The target was an HTH lysR-type domain-containing protein from Clostridia.

Target sequence: MQIKFKLWIENDDGELIIGEGLLKLLLAIKETGSISKASKKLDMSYRTAWGKLKKVEDRLDCNLIEKKSGGESGGGTTLTHNGEKLLENYINLYDKTDNFVQKQFLDLLETTDLCE

Starting binder: EKLFDFYIRDINGDDKDLEPLSAKSKKDLKKALKKYKKRFKDSPKMQKFIKALEKIVDEVEEKELENAFAQAADNFGFEMTPIDESIEKDLDFD

A model of the two together, with the target as the first chain:
């Protein structure tokens, strides 16, 4: 038996900044170097992935991604410093929250007789 | 309803180089690519890119065109941006 939870961050207006969806998108961009490859990996359209990124960048008033000129090999997409920082901070927060929640759930199971 | 409607810009260019590529069908998309080919005769980079896009139109299903074009744009140093963004902005939920 396992406990599960969702973690997301909103701005003061209740608008989404980052949750599981944007986490996966930023990770996929970091891994593939491409919004188009990332969107395909996550089974969403390029327009949807582009829109999600630009919406959050507007809410934060900073860039999370940047286009990189590749000369003869072509261009690509990388995370900015802000994009890397947001990604790392969310992962760290999620991991700490998950550890706390799992410990509380195990303590509950030891003191509660389920199915008895 | 449009099959494809994006601006295409050379990543190393400025915003003045934004070119609309908009079509309701594969046939219209091929016509638009012919106009690009003629307009950008003096750009070997653009010619190679347009040739790649023509091949994608011939070989790729309509539902996959958007991602295939976006991948080609990345490979050749171009950026695709939606012409109409209004609907996508309203559906952004995790």
């Amino acid at each position: 038996m396992q406990i599960k939870f969702k973690l997301w961050i909103e701005n003061d207006d209740g608008e989404l900044i980052i949750g599981e969806g944007l986490l996966k998108l930023l990770l996929a961009i970091k891994e593939t170097g491409s919004i188009s490859k990332a969107s395909k990996k996550l089974d969403m359209s390029y327009r949807t992935a582009w829109g999600k990124l630009k919406k959050v960048e507007d809410r934060l008033d900073c860039n999370l991604i940047e286009k990189k000129s590749g000369g003869e090999s072509g261009g690509g997409t990388t995370l900015t410093h802000n994009g890397e920082k947001l990604l790392e901070n969310y992962i760290n927060l999620y991991d700490k929250t998950d550890n706390f929640v799992q410990k509380q759930f195990l303590d509950l199971l030891e003191t509660t007789d389920l199915c008895e | 309803e449009k099959l494809f409607d994006f601006y295409i810009r050379d990543i190393n260019g400025d915003d003045k180089d934004l070119e609309p590529l908009s079509a309701k069908s594969k046939k219209d998309l091929k016509k638009a690519l012919k106009k690009y080919k003629k307009r950008f005769k003096d750009s070997p980079k653009m010619q190679k890119f347009i040739k790649a896009l023509e091949k994608i139109v011939d070989e790729v299903e309509e539902k996959e065109l958007e991602n295939a074009f976006a991948q080609a744009a990345d490979n050749f140093g171009f950026e695709m941006t939606p012409i109409d963004e209004s609907i996508e902005k309203d559906l952004d939920f995790d």

All structures and binding effects here were predicted rather than measured, and experiments might show otherwise.

The first candidate carried Asp74Glu, in the binder's third helix, and the modelled interface improved. Aspartate had hydrogen-bonded to the target's Ser34 and Ser36. Glutamate kept those bonds and also reached Thr77 and the backbone of Ile35 and Ser36, while giving up a salt bridge to Lys67 and a backbone bond to Gly75. One extra methylene probably let the carboxylate settle further into this polar site. This candidate became the parent, the design on which further mutations were made.

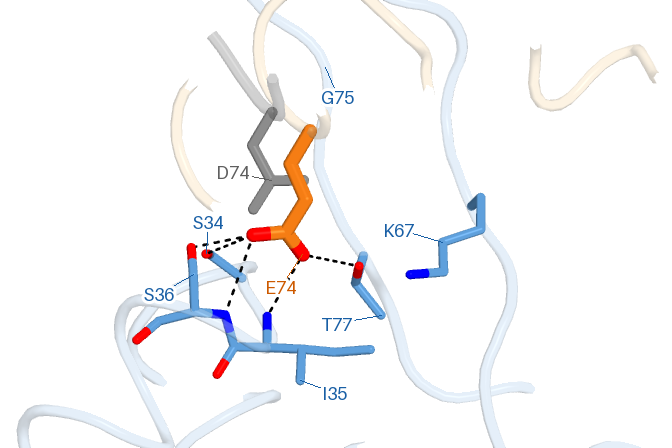
Asp74Glu, old side chain in gray and new in orange, with target Ser34, Ile35, Ser36 and Thr77 in blue. Each close-up shows one of several predicted models, with close polar atoms joined by dashes; the text counts only contacts that most of the models share.

Next door, Asn75Tyr had a positive predicted effect. The backbone bond from this position to the target's Gly75 survived, and the ring now lay against target Ser73 and Gly74. Glycines leave the main chain exposed, which may have offered a good resting place for a flat aromatic group. The tyrosine was carried forward.

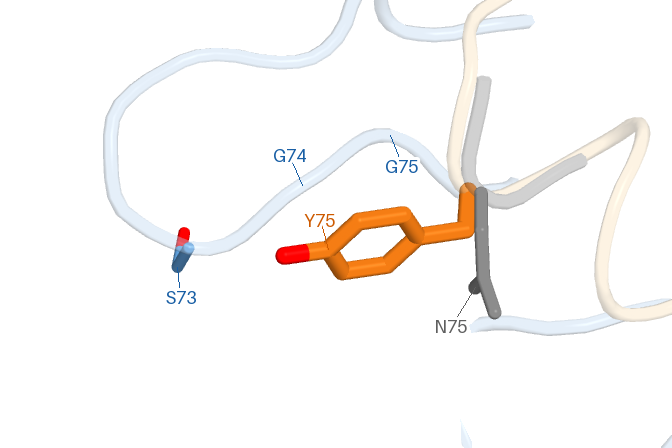
Asn75Tyr beside target Ser73, Gly74 and Gly75.

With Glu74Asp + Glu88Asp, the modelled interface deteriorated. Position 74 returned to its original contacts, losing the target's Thr77 and the backbone of Ile35 and Ser36. In the binder's tail, the shorter Asp88 only grazed target Lys55, where glutamate had rested. The first candidate suggested that shortening residue 74 was costly, though Asp88 may have contributed.

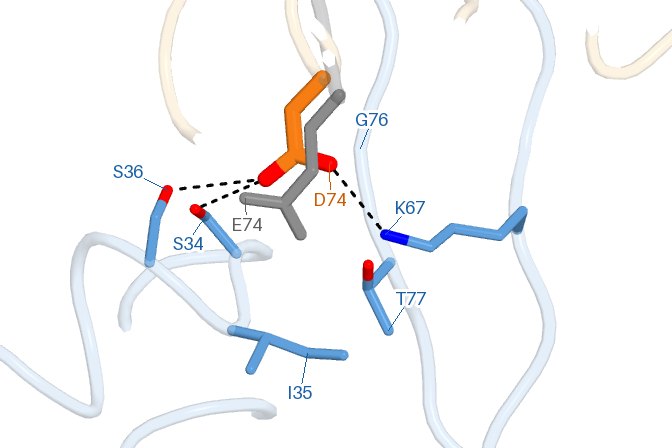
Glu74Asp among target Ser34, Ile35, Ser36, Lys67 and Thr77.

Gln71Asn, in the third helix, left the prediction essentially unchanged. Glutamine had leaned against the target's Ser36 and Lys37. Asparagine exchanged that for a side-chain hydrogen bond to Ser36, apparently an even trade, and the parent kept its glutamine.

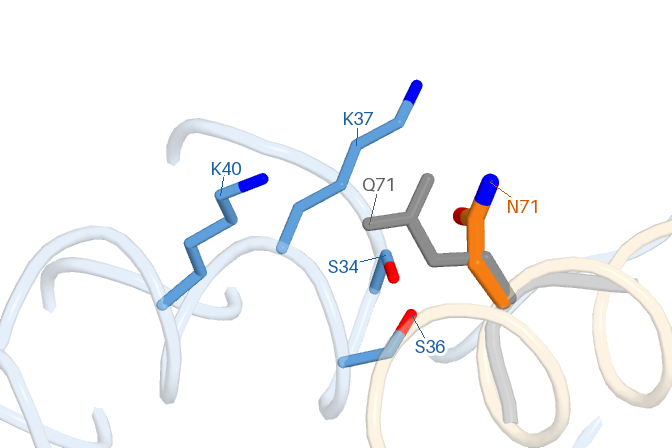
Gln71Asn near target Ser36 and Lys37.

The predicted effect of Glu74Met + Glu85Lys was strongly negative. Methionine lay against the target's Gly75 and Gly76 and made none of glutamate's hydrogen bonds around Ser34, Ser36 and Thr77. Binder Lys85 touched target Trp50 from a loop position that had lacked a steady partner. Losing the carboxylate in a site lined with hydroxyls seemed the likelier cause, but neither mutation was tested alone.

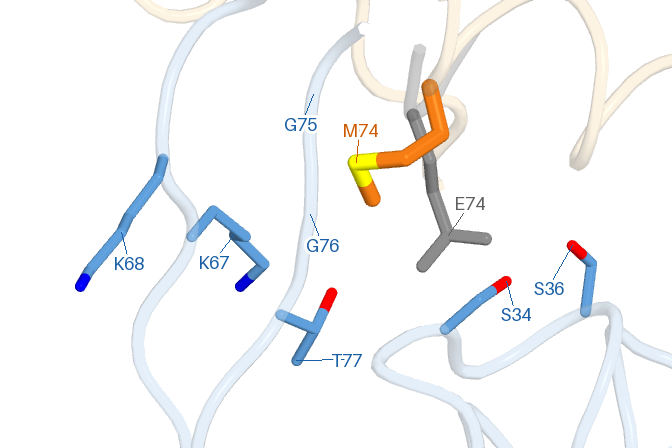
Glu74Met with target Ser34, Ser36, Gly75, Gly76 and Thr77.

Then came Asn67Trp + Met80Phe, and the modelled interface improved. In the third helix, Asn67 had contacted the target's Ser36, Ser39 and Lys40. Tryptophan stayed in touch with these, spread across Met44, Ser45 and Tyr46, and hydrogen-bonded to the Met44 backbone. In the third strand, Phe80 retained a backbone bond to target Tyr46 but lost methionine's packing there. Binder Glu74 also shifted, gaining a salt bridge to target Lys67 while losing its packing with Ile35 and its bond to the Ser36 side chain. The broad indole, able both to cover surface and to donate a hydrogen bond, was a plausible source of the gain, although the credit belonged to the pair. Both mutations entered the parent.

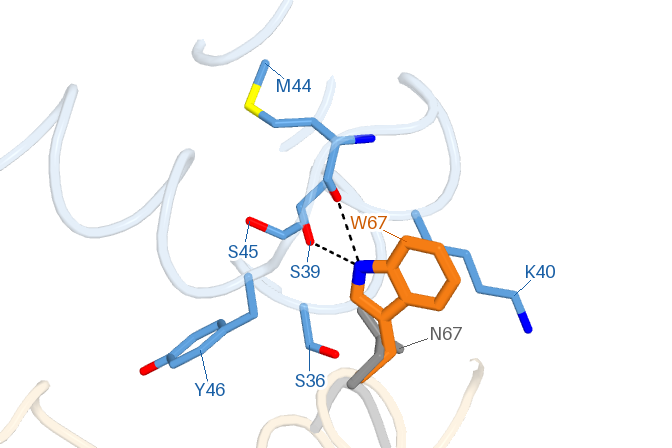
Asn67Trp with target Ser39, Lys40, Met44, Ser45 and Tyr46.

Further along the third strand, Pro82Arg had a negative predicted effect. Proline had nestled against the target's Arg47 and Trp50. Arginine abandoned Trp50 and brought a positive charge close to Arg47, which also lost its bond to the backbone of binder Asp84. Repulsion and poorer packing could both have mattered.

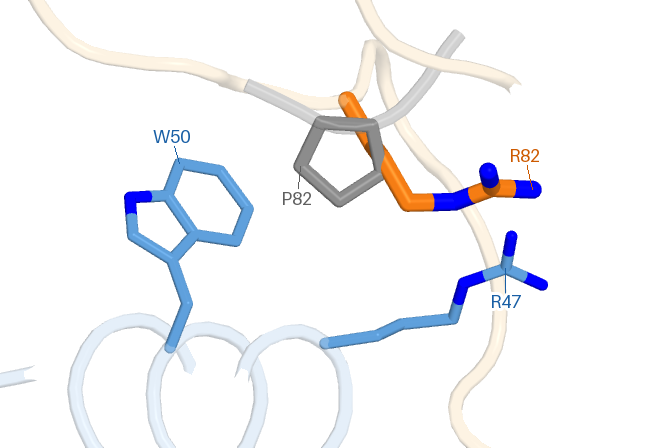
Pro82Arg beside target Arg47 and Trp50.

Ser86Gln was neutral in the prediction and was not kept. Neither side chain found a lasting partner on the target from this loop position, so there was presumably little to gain or lose.

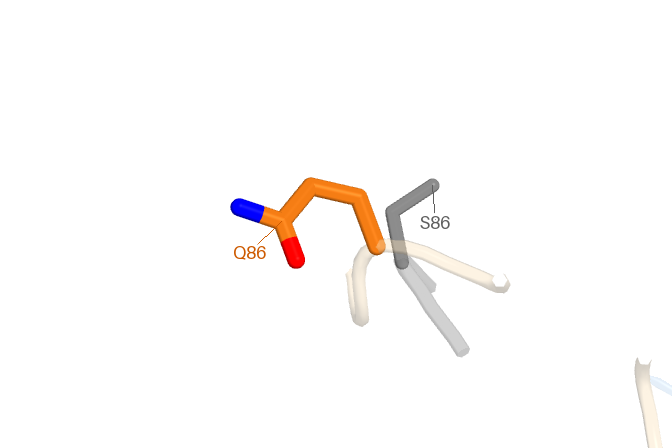
Ser86Gln, with no target residue near enough to be drawn.

The modelled interface also held steady with Lys89Phe. In the binder's tail, lysine had only brushed the target's Lys52, whereas phenylalanine lay against both Lys52 and Lys55. The added contact brought no evident benefit, for reasons the contacts did not reveal, and the parent stood.

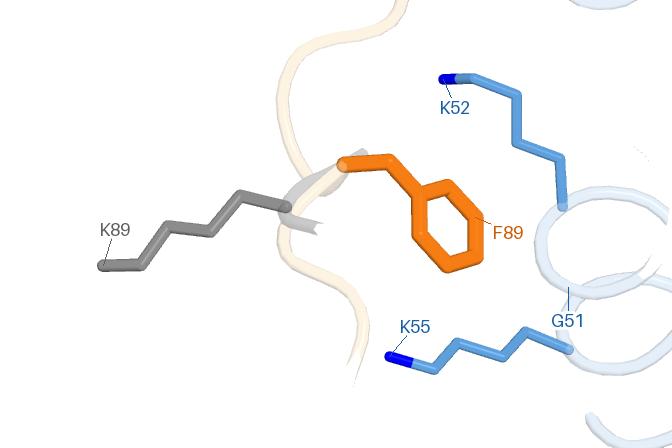
Lys89Phe near target Gly51, Lys52 and Lys55.

In the binder's first strand, Asp5Pro made the modelled interface deteriorate. The backbone of Asp5 had hydrogen-bonded to the target's Arg47. Proline merely rested against that arginine, and the backbone bond from binder Asp84 to Arg47 disappeared too. Although binder Glu66 gained a salt bridge to Arg47, this evidently did not compensate. Proline's constrained ring may have disturbed the backbone geometry that held the arginine.

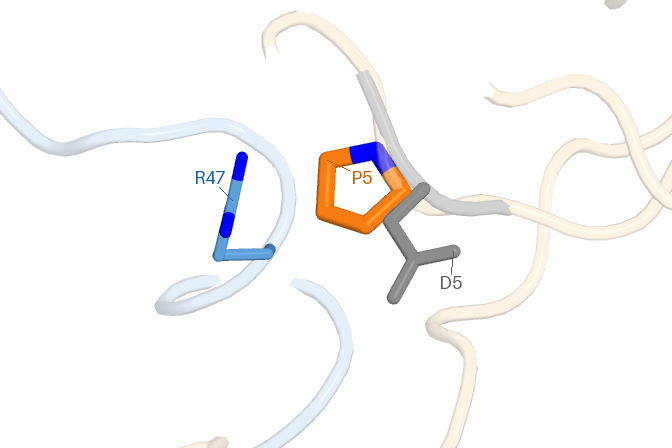
Asp5Pro next to target Arg47.

Thr81Val made no appreciable predicted difference. Both of these similarly shaped residues sat against the target's Trp50 from the third strand, suggesting that the hydroxyl was dispensable. Threonine remained in the parent.

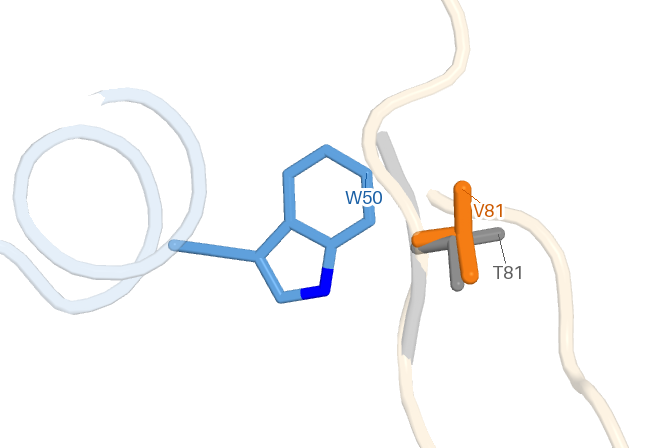
Thr81Val beside target Trp50.

Under Trp67Asn + Glu74Asp, the modelled interface deteriorated sharply. Asparagine still bonded to the target's Ser36 and Ser39 but no longer covered Lys40, Met44, Ser45 or Tyr46. Aspartate held target Ser34 and Lys67 while losing Thr77 and the backbone of Ile35 and Ser36. Binder Tyr75 also lost its backbone bond to target Gly75. The decline exceeded that of the earlier candidate containing Glu74Asp, hinting that the tryptophan mattered, though the parents and accompanying mutations differed.

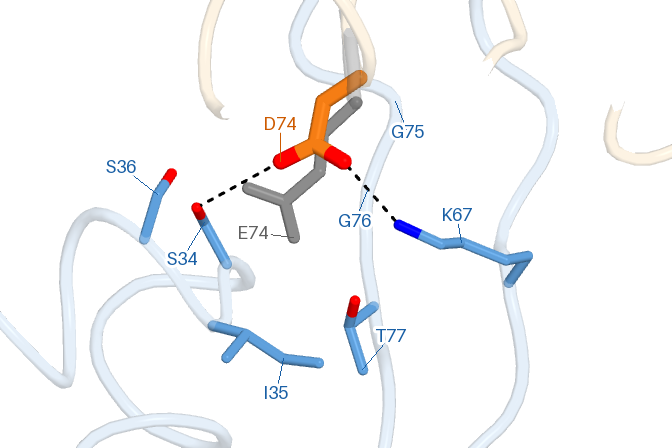
Glu74Asp with target Ser34, Ile35, Ser36, Lys67, Gly75 and Thr77.

At the binder's C-terminus, Asp94Ala had a negligible predicted effect and was set aside. Aspartate had skimmed the target's Lys6, and alanine was just as loosely associated with Lys52, as one might expect of a mobile chain end.

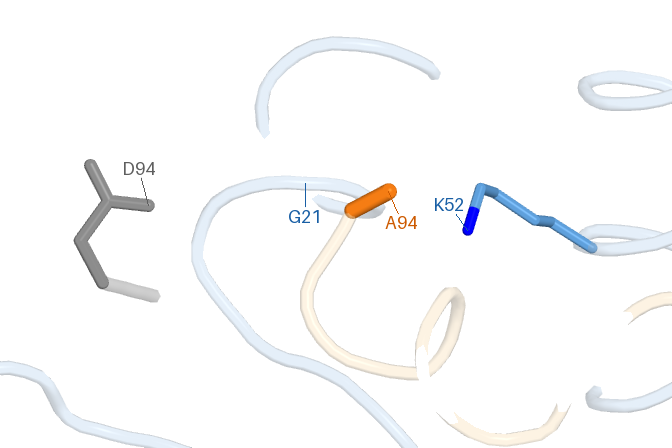
Asp94Ala near target Gly21 and Lys52, with the old binder overlaid on the new pose.

Leu91Arg likewise left the modelled interface about level with the parent's, and was not retained. A faint contact with the target's Lys52 gave way to a faint one with Leu16. This tail position seemed too weakly engaged for the new charge to matter.

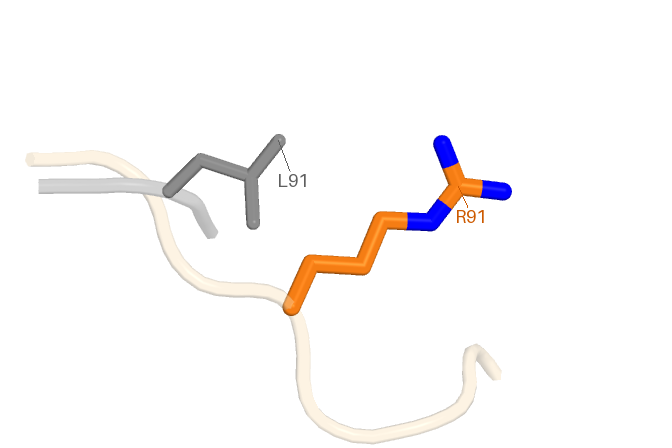
Leu91Arg, with the old binder overlaid on the new pose and no target residue within drawing range.

For Asp84Glu, the predicted effect was again neutral, and aspartate stayed. This loop residue bonded to the target's Arg47 through its backbone in both versions, which probably explained why side-chain length made little difference.

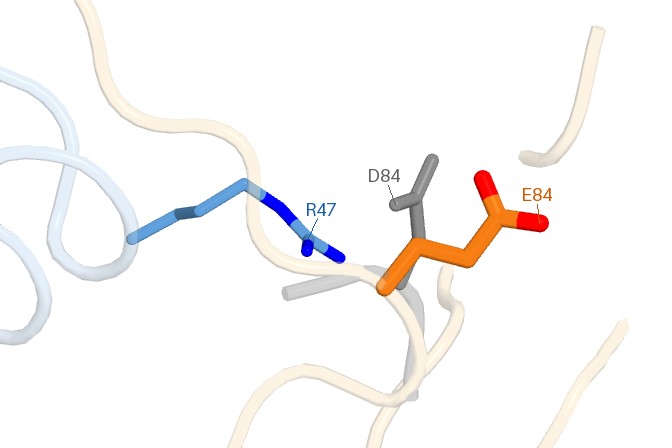
Asp84Glu beside target Arg47.

Phe6Asp, in the first strand, had a strongly negative predicted effect. The phenyl ring had fitted against the target's Tyr46 and Arg47. Aspartate replaced that packing with a salt bridge to Arg47, while binder Glu66 and Asp84 lost hydrogen bonds to the same arginine and binder Ile11 parted from target Ser69. The ring appeared to brace this region in a way that an opposite charge could not.

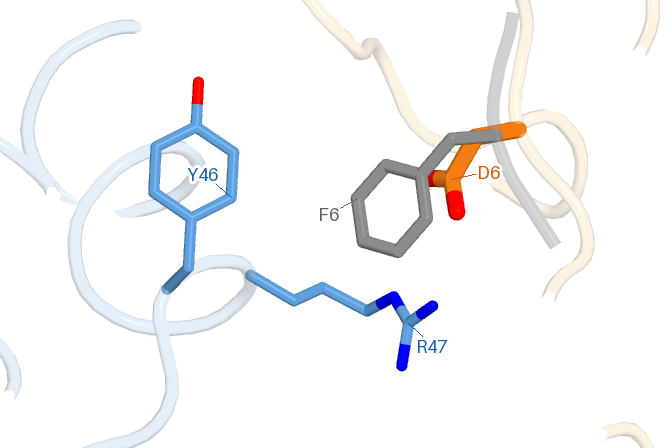
Phe6Asp with target Tyr46 and Arg47.

The best design therefore carried Asn67Trp + Asp74Glu + Asn75Tyr + Met80Phe. Its interface was predicted with confidence and was greatly improved over that of the starting binder.

Its sequence: EKLFDFYIRDINGDDKDLEPLSAKSKKDLKKALKKYKKRFKDSPKMQKFIKALEKIVDEVEEKELEWAFAQAAEYFGFEFTPIDESIEKDLDFD

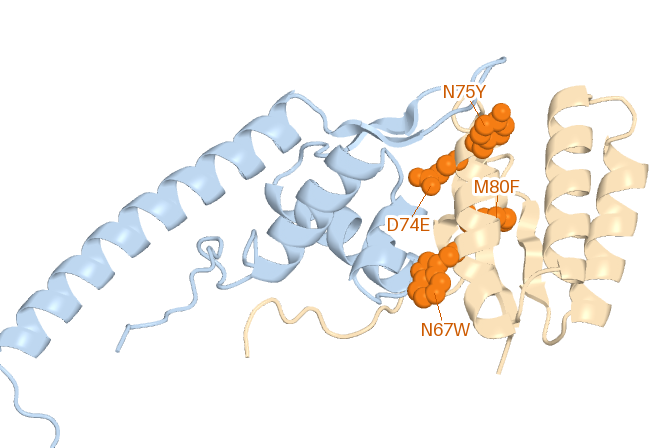
The whole final complex, with the target pale blue, the binder pale orange and the side chains that differ from the start as orange spheres.

So what did this target want from a binder? Along the binder's third helix, the predictions favored glutamate at 74, long enough to accept hydrogen bonds from the target's Ser34, Thr77 and the backbone of Ile35 and Ser36. They favored tyrosine at 75, against the target's glycine-rich loop. They also favored tryptophan at 67, spanning target Lys40 and Met44 through Tyr46, with the caveat that it arrived together with Phe80.

Around the target's Tyr46, Arg47 and Trp50, the predictions favored preserving what the binder already had: an aromatic ring at 6, proline at 82, and backbone hydrogen bonds from 5 and 84. They disfavored a shorter or nonpolar residue at 74, proline at 5, a positive charge at 82, and trading the ring at 6 for a salt bridge. Conservative mutations at 71, 81 and 84 were tolerated, and those tried at tail positions 86, 89, 91 and 94 scarcely moved predicted binding.